# Mutating an antibody Fv against RpfC

The target was the response regulatory domain of the sensory/regulatory protein RpfC from *Xanthomonas campestris* pv. *campestris*.

Target sequence: RMLVADDHEANRMVLQRLLEKAGHKVLCVNGAEQVLDAMAEEDYDAVIVDLHMPGMNGLDMLKQLRVMQASGMRYTPVVVLSADVTPEAIRACEQAGARAFLAKPVVAAKLLDTLADLA

Starting Fv, with heavy (HC) and light (LC) chains each numbered sequentially: VH: QVQLVQSGAEVKKPGASVKVSCKASGYIPRGYLIHWVRQAPGQGLEWMGYISLKYVYLKYNEKFKGKATMTSDTSASTAYMELSSLRSDDTAVYYCARRQKPSNRALYYWGQGTTVTVSS VL: DIVMTQSPSTLSASVGDRVTITCKASQSDDIDLAWYQQKPGKAPKLLISDVSSRASGVPSRFSGSGSGTEFTLTISSLQPDDFATYFCQQVQYYPYTFGQGTKLEIK

Predicted starting complex, target first:
Amino acid sequence: RMLVADDHEANRMVLQRLLEKAGHKVLCVNGAEQVLDAMAEEDYDAVIVDLHMPGMNGLDMLKQLRVMQASGMRYTPVVVLSADVTPEAIRACEQAGARAFLAKPVVAAKLLDTLADLA
Amino acid sequence: QVQLVQSGAEVKKPGASVKVSCKASGYIPRGYLIHWVRQAPGQGLEWMGYISLKYVYLKYNEKFKGKATMTSDTSASTAYMELSSLRSDDTAVYYCARRQKPSNRALYYWGQGTTVTVSS
Amino acid sequence: DIVMTQSPSTLSASVGDRVTITCKASQSDDIDLAWYQQKPGKAPKLLISDVSSRASGVPSRFSGSGSGTEFTLTISSLQPDDFATYFCQQVQYYPYTFGQGTKLEIK
Repeated sequence: RMLVADDHEANRMVLQRLLEKAGHKVLCVNGAEQVLDAMAEEDYDAVIVDLHMPGMNGLDMLKQLRVMQASGMRYTPVVVLSADVTPEAIRACEQAGARAFLAKPVVAAKLLDTLADLA
Repeated sequence: QVQLVQSGAEVKKPGASVKVSCKASGYIPRGYLIHWVRQAPGQGLEWMGYISLKYVYLKYNEKFKGKATMTSDTSASTAYMELSSLRSDDTAVYYCARRQKPSNRALYYWGQGTTVTVSS
Repeated sequence: DIVMTQSPSTLSASVGDRVTITCKASQSDDIDLAWYQQKPGKAPKLLISDVSSRASGVPSRFSGSGSGTEFTLTISSLQPDDFATYFCQQVQYYPYTFGQGTKLEIK
């Protein structure tokens, strides 16, 4: 079961269709707060999050998620998507606890291979 | 049924502090964010921030940092908001509210409001 | 902060009238918007979420629309129970600001 966050509906629909064709159950949300709320209600096998979202961005979400996990939330791997692929962006996400970092535009095979490696 | 029940009205002098409570009841295991919204007499609504009843997670509207301090008691399902160094323009009704579900960001459940009056 | 400006500030109308209240955001696309009704001495009541989705139990005479920075709440045929103050709120970007309110009064 996958949780997907992107602030653009078209991007969410593309990711949802891709993951559902691969046999995953998907919940889509449009913000980082909604990710945190959903994770408080149900367990997910992975979270796929756009790094840059209005309001709380993906990096801030990762930092807050680490705090919540220290207070008892179940660990769940997070895959970050970003058009910003600088070494600095990648390092910041890794330091904040991201399990993987993938460039946008998303390549279907790369995403699916990354998710398979989380098992 | 989900209910948000707030503490009773308060009358305070300038310079004092007040702590408003918001107890969540009813069986809903979703969405633990309690939002705070104020409404001065005859005025509109202002979003003040939110706090989680379950996890260490909160967000302030920057306008109210230093004035408001939000805390929570997870075991009592209660959120608190303390207002410090009260002034007459802190006179308002203070509401707590929450979303119905994670995918809908609008505030569906509202407390009855707590009137705080600051007068000399 | 995104400033939400409602117009008109006060609206006088009669039972059976069609009314439209406008809410304009000062900046940004992708605004997510809610509409609330508030009667004196009561907490706000959610009418519309996600720009156009009616909350549970809200009569079909209430409708929301809009995109970009401009949004409308329409009441297609006013009923006596509809005389109240209406607020919009954007819920996309922190802080989640409200419009200043529109008081709908009986003519």

Nothing here was measured: all structures and effects on binding are a model's predictions.

## HC Y57R/R105Y

HC Y57 in CDR-H2 rested against target L36 and Q64, and HC R105 in CDR-H3 against target Q34. The mutant exchanging their side chains was predicted to bind more weakly than the starting Fv. It had no reliable pose, and either mutation could have been responsible.

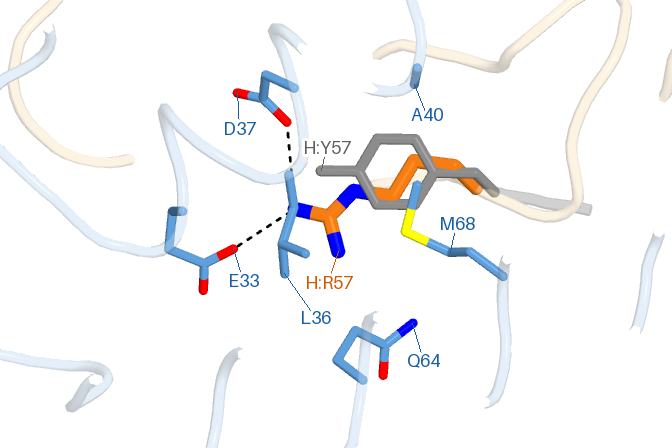
HC Y57R near target L36, D37 and Q64, with the old binder overlaid on the new pose (old side chain gray, new orange, target residues blue). Here and below, any dashes link polar atoms that lie close in one sampled model; some don't hold up in repeat predictions, and the text doesn't count them.

## HC P102A/R105Y

The same tyrosine was paired with alanine at HC P102, a CDR-H3 residue that lay against target A38 and E41. This mutant underperformed in silico. Its placement was uncertain, though removing proline may have loosened the loop.

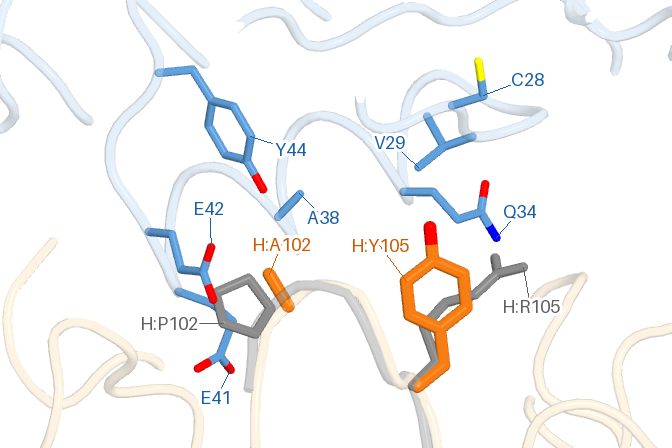
HC P102A/R105Y with target Q34, A38 and E41, the old binder overlaid on the new pose.

## HC V56F

HC V56 in CDR-H2, which touched target V67 and S71, became phenylalanine. Predicted binding was about the same, and valine stayed. The new contacts could not be assigned with confidence, but a larger hydrophobic group seemed tolerable here.

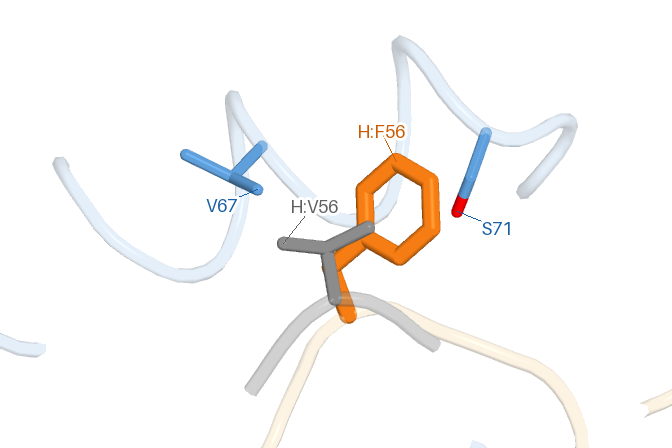
HC V56F beside target V67 and S71.

## HC R105Y/LC V51A

Tyrosine again replaced HC R105 beside target Q34, while LC V51 in CDR-L2, which had no steady target contact, became alanine. The calculation disfavored the pair and gave no dependable pose. HC R105Y was now common to three poorer mutants, which made it a suspect without isolating it.

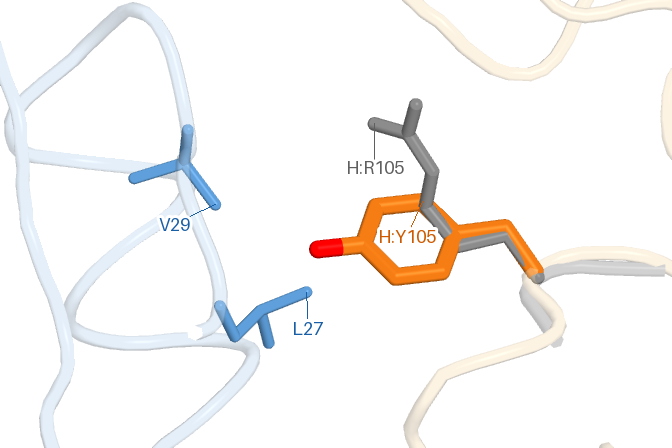
HC R105Y near target L27 and V29, the old binder overlaid on the new pose.

## HC Y32F/V56I

HC Y32 in CDR-H1, which grazed target A40 and E41, lost its hydroxyl, and HC V56 gained a carbon beside target V67 and S71. The mutant was predicted to bind more tightly and became the working design.

HC I56 kept valine's contacts and added backbone hydrogen bonds to target Q64 and S71. HC F32 brushed target E41, and HC R30 gained a salt bridge to target D43. Isoleucine may have seated CDR-H2 more snugly, although the two mutations were not tested apart.

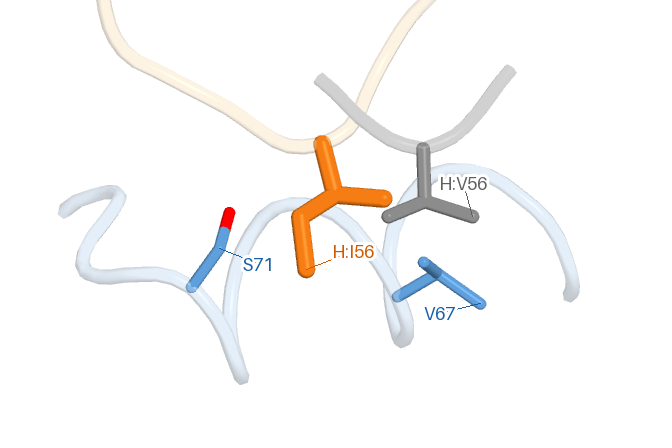
HC V56I beside target V67 and S71.

## HC K101S/Y108R

In CDR-H3, HC K101 became serine and HC Y108 became arginine; neither had touched the target consistently. The result was a far better predicted binder, and both mutations were carried forward.

HC S101 only skimmed target E41 and E42, and HC R108 made no lasting contact. However, HC R99 gained a hydrogen bond to the backbone of target D37, and HC P102 settled against target A38. The benefit was plausibly indirect, arising from the shape of the loop.

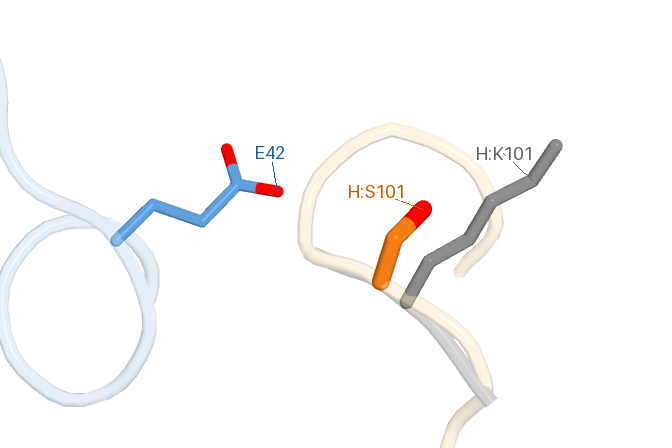
HC K101S beside target E42.

## HC I28T/R105P

Threonine replaced HC I28, a CDR-H1 residue without steady target contact, and proline replaced HC R105, by now only grazing target Q34. Together they were predicted to be harmful.

Neither new residue engaged the target. HC Y50 and Y57 gained hydrogen bonds to target D37, but that aspartate lost its packing with HC Y57 and its salt bridge with HC R99. Proline may have bent CDR-H3 enough to disturb the charge pair.

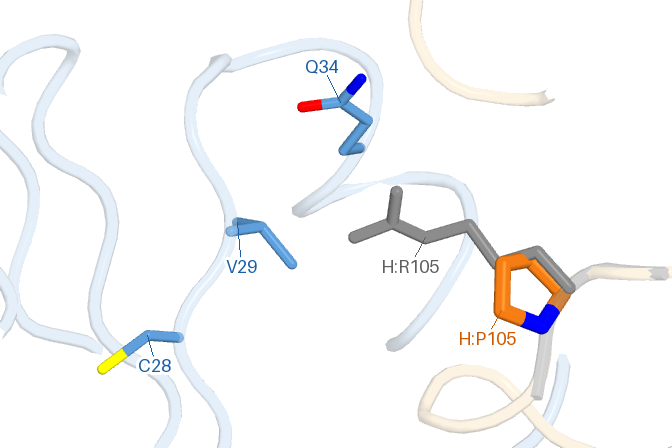
HC R105P with target C28, V29 and Q34.

## HC I28T/LC Y96W

HC I28T was next combined with tryptophan at LC Y96, a CDR-L3 residue that lightly touched target D37. This mutant underperformed the working design in silico.

Neither new side chain held a target contact. Hydrogen bonds appeared elsewhere, but HC F32 and L33 no longer packed against target E41. The larger ring may have displaced neighboring loops, though HC I28T could also have contributed.

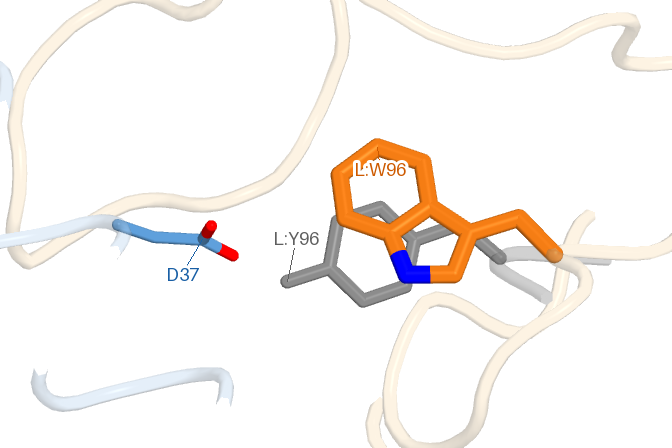
LC Y96W near target D37.

## LC D30S/V91Y

LC D30 in CDR-L1, salt-bridged to target R12, became serine, and LC V91 in CDR-L3, with no stable target contact, became tyrosine. The mutant was predicted to bind more weakly.

Neither replacement engaged the target, and HC L33 lost its backbone hydrogen bond to target E41. Removing the charge that paired with target R12 was one likely cost; crowding by the tyrosine was another possibility.

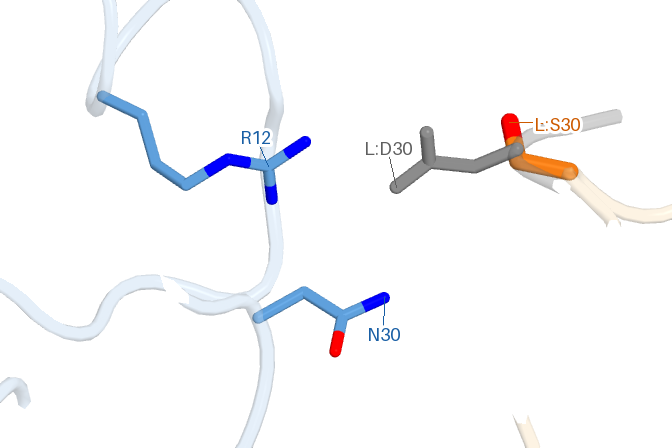
LC D30S with target R12 and N30.

## HC Y55W/LC Y93H

HC Y55 in CDR-H2 nestled among target A40, M68, G72 and M73, while LC Y93 in CDR-L3 just reached target N30. Changing them to tryptophan and histidine was strongly disfavored by the calculation.

HC W55 kept those neighbors and added a hydrogen bond to the backbone of target A40, while LC H93 lost touch with the target. The backbone hydrogen bonds from HC L33 to target E41 and from HC I56 to target S71 disappeared. Fitting the indole may have unseated the surrounding loops.

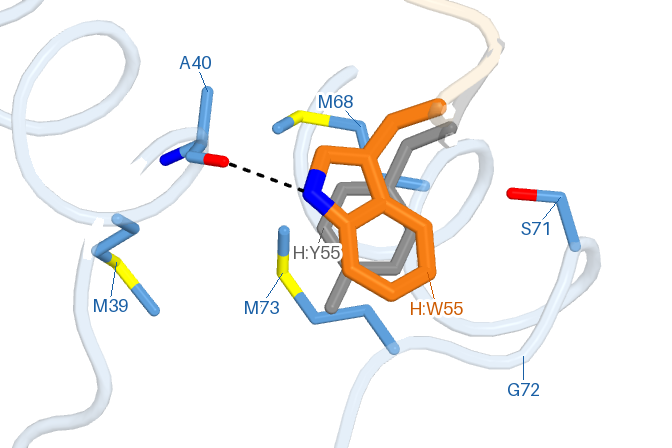
HC Y55W among target A40, M68, G72 and M73.

## HC R30N

Asparagine replaced HC R30, the CDR-H1 residue salt-bridged to target D43. The mutant slightly outperformed the working design in silico and took its place.

HC N30 made only glancing contact with target E41 and D43, so the contacts did not explain the gain. The salt bridge was apparently dispensable, as exposed ones often are.

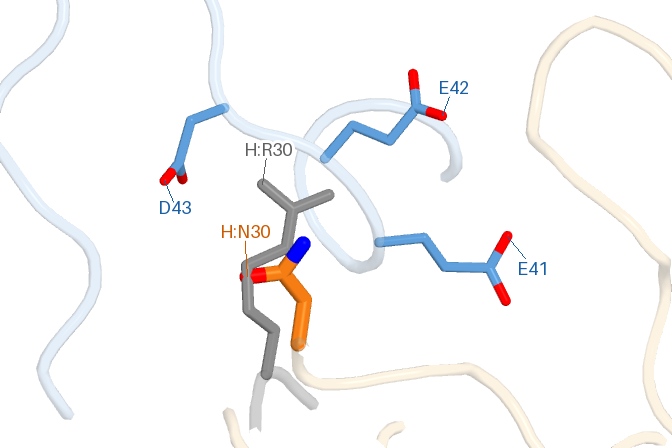
HC R30N near target E41, E42 and D43.

## HC K54Y/LC Q92N

HC K54 in CDR-H2, which brushed target S71, became tyrosine. LC Q92 in CDR-L3, which made a backbone hydrogen bond to target Q34, was shortened to asparagine. The pair was predicted to be harmless but no help, and was not kept.

HC Y54 still only brushed target S71. LC N92 added hydrogen bonds to target N30 and Q34, and HC R105 formed a salt bridge with target D37. These polar contacts may merely have repaid the cost of shedding water.

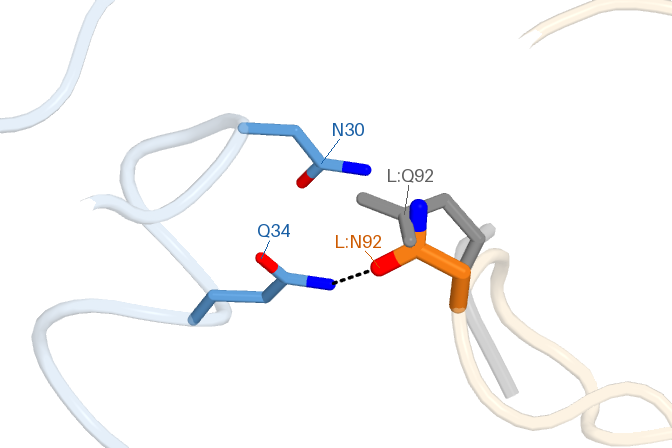
LC Q92N with target N30 and Q34.

## HC I56Q

Glutamine replaced HC I56, which packed against target V67 and S71 and made backbone hydrogen bonds to target Q64 and S71. This single mutation gave a far poorer predicted binder.

No trustworthy pose emerged. Since valine, phenylalanine and isoleucine had all been accommodated, the position probably needed a nonpolar group to cover target V67.

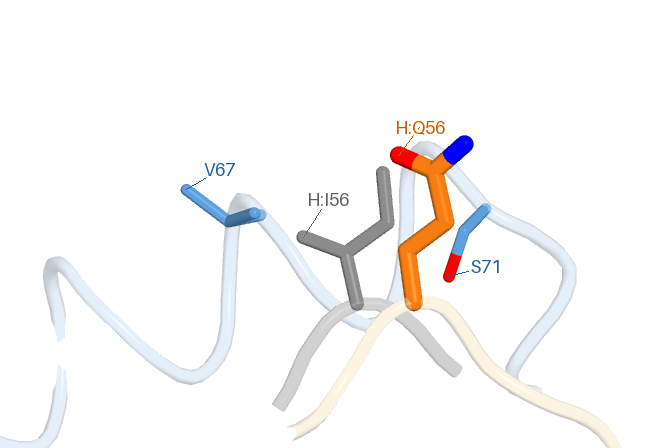
HC I56Q beside target V67 and S71.

## HC N30H

HC N30, in faint contact with target E41 and D43, became histidine. The calculation showed no real preference, so asparagine remained.

HC H30 packed against target E41 and E42 and hydrogen-bonded to target D43 and the backbone of target E41. With arginine, asparagine and histidine performing so similarly, contacts at this position seemed to matter little.

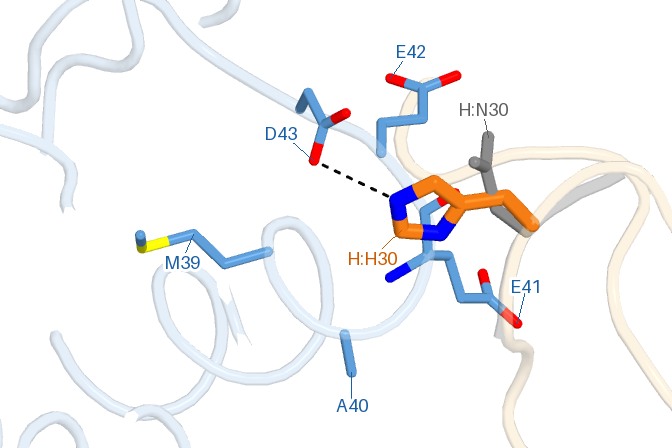
HC N30H with target E41, E42 and D43.

## HC P102A/R105Y in a changed background

This pair was retried in the working design, where HC P102 lay against target A38, E41 and E42 and HC R105 grazed target Q34. The mutant was predicted to bind much more weakly.

The pose was again unresolved. Losing proline's rigidity and packing was a plausible cause, but HC R105Y had also appeared in poorer mutants that kept the proline.

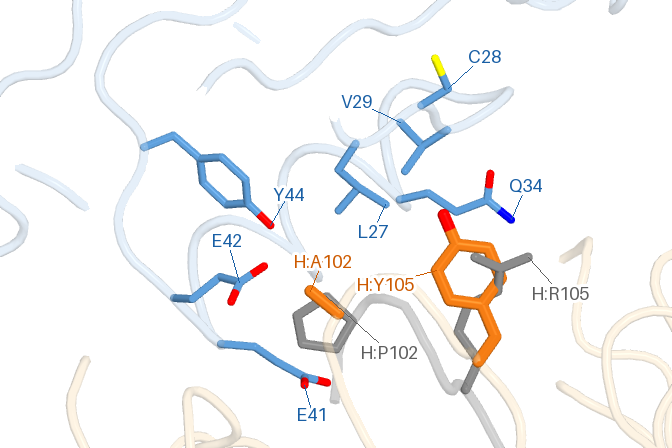
HC P102A/R105Y with target Q34, E41 and E42, the old binder overlaid on the new pose.

## HC Y57R

Arginine was now introduced alone at HC Y57, whose ring contacted target L36, D37, A40, Q64 and M68. The mutation was predicted to be very harmful.

The model could not place the mutant reliably. Despite the acidic residues nearby, a flexible cation probably could not replace a flat ring against the nonpolar parts of these helices.

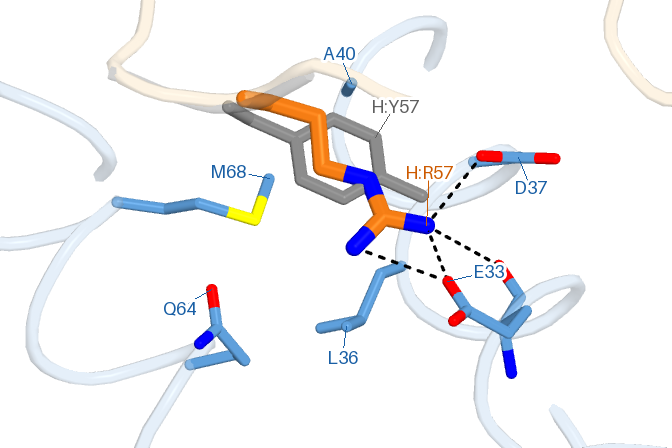
HC Y57R among target L36, D37, A40, Q64 and M68.

## HC Y57T/R98K

Threonine replaced HC Y57 on that same patch, and lysine replaced HC R98, a CDR-H3 residue with no persistent target contact. The mutant underperformed by a wide margin in silico.

The pose shifted, leaving HC T57 against only target M68, which HC Y55 no longer touched. A new salt bridge from HC K98 to target E41 did not compensate. As with arginine at this position, losing the broad aromatic surface was the likely cost.

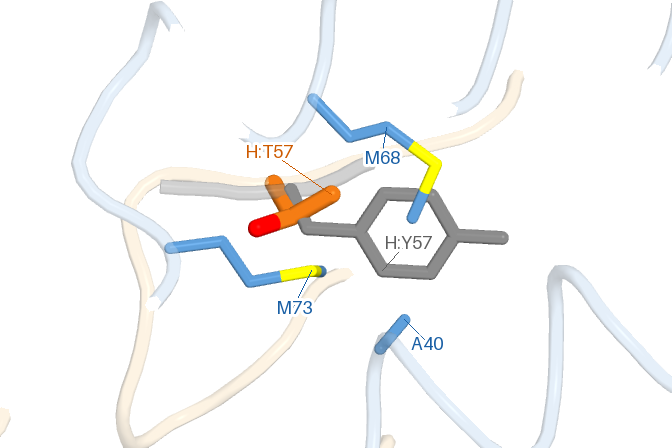
HC Y57T near target A40, M68 and M73, the old binder overlaid on the new pose.

## The final design and what the target favored

The best design carried HC R30N/Y32F/V56I/K101S/Y108R with an unchanged LC. It was predicted to bind far more tightly than the starting Fv, with moderate confidence in the modelled interface.

Final sequence: VH: QVQLVQSGAEVKKPGASVKVSCKASGYIPNGFLIHWVRQAPGQGLEWMGYISLKYIYLKYNEKFKGKATMTSDTSASTAYMELSSLRSDDTAVYYCARRQSPSNRALRYWGQGTTVTVSS VL: DIVMTQSPSTLSASVGDRVTITCKASQSDDIDLAWYQQKPGKAPKLLISDVSSRASGVPSRFSGSGSGTEFTLTISSLQPDDFATYFCQQVQYYPYTFGQGTKLEIK

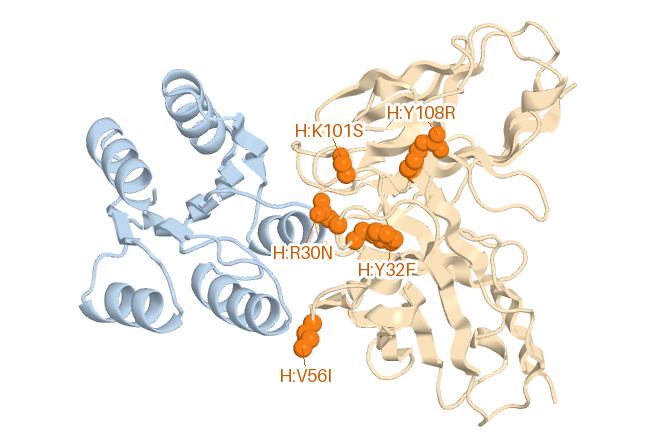
The final complex, with the target pale blue, the binder pale orange and side chains that differ from the start as orange spheres.

The predictions favored a hydrophobic CDR-H2: tyrosine at HC 57 over target L36, A40 and M68, a nonpolar residue such as isoleucine at HC 56 against target V67, and tyrosine at HC 55 beside target M73. Single mutations supported the first two preferences, whereas the third rested on a double mutant.

Around target D37 and E41, the favored design used HC R99 for salt bridges and HC F32, L33, Y50 and P102 for packing, with HC S101 and R108 adopted as a pair. HC K59 and LC Y94 met target E33, and LC D30 paired with target R12. These roles were inferred from modelled contacts and combined mutations. HC 30 was permissive, with a slight preference for asparagine over arginine.

The calculations argued against a polar residue at HC 56 and against removing the ring at HC 57. Less directly, they disfavored alanine at HC 102, tyrosine or proline at HC 105, and added bulk at HC 55, LC 91 or LC 96. Preserving the established packing and backbone hydrogen bonds generally served predicted binding better than adding polar contacts.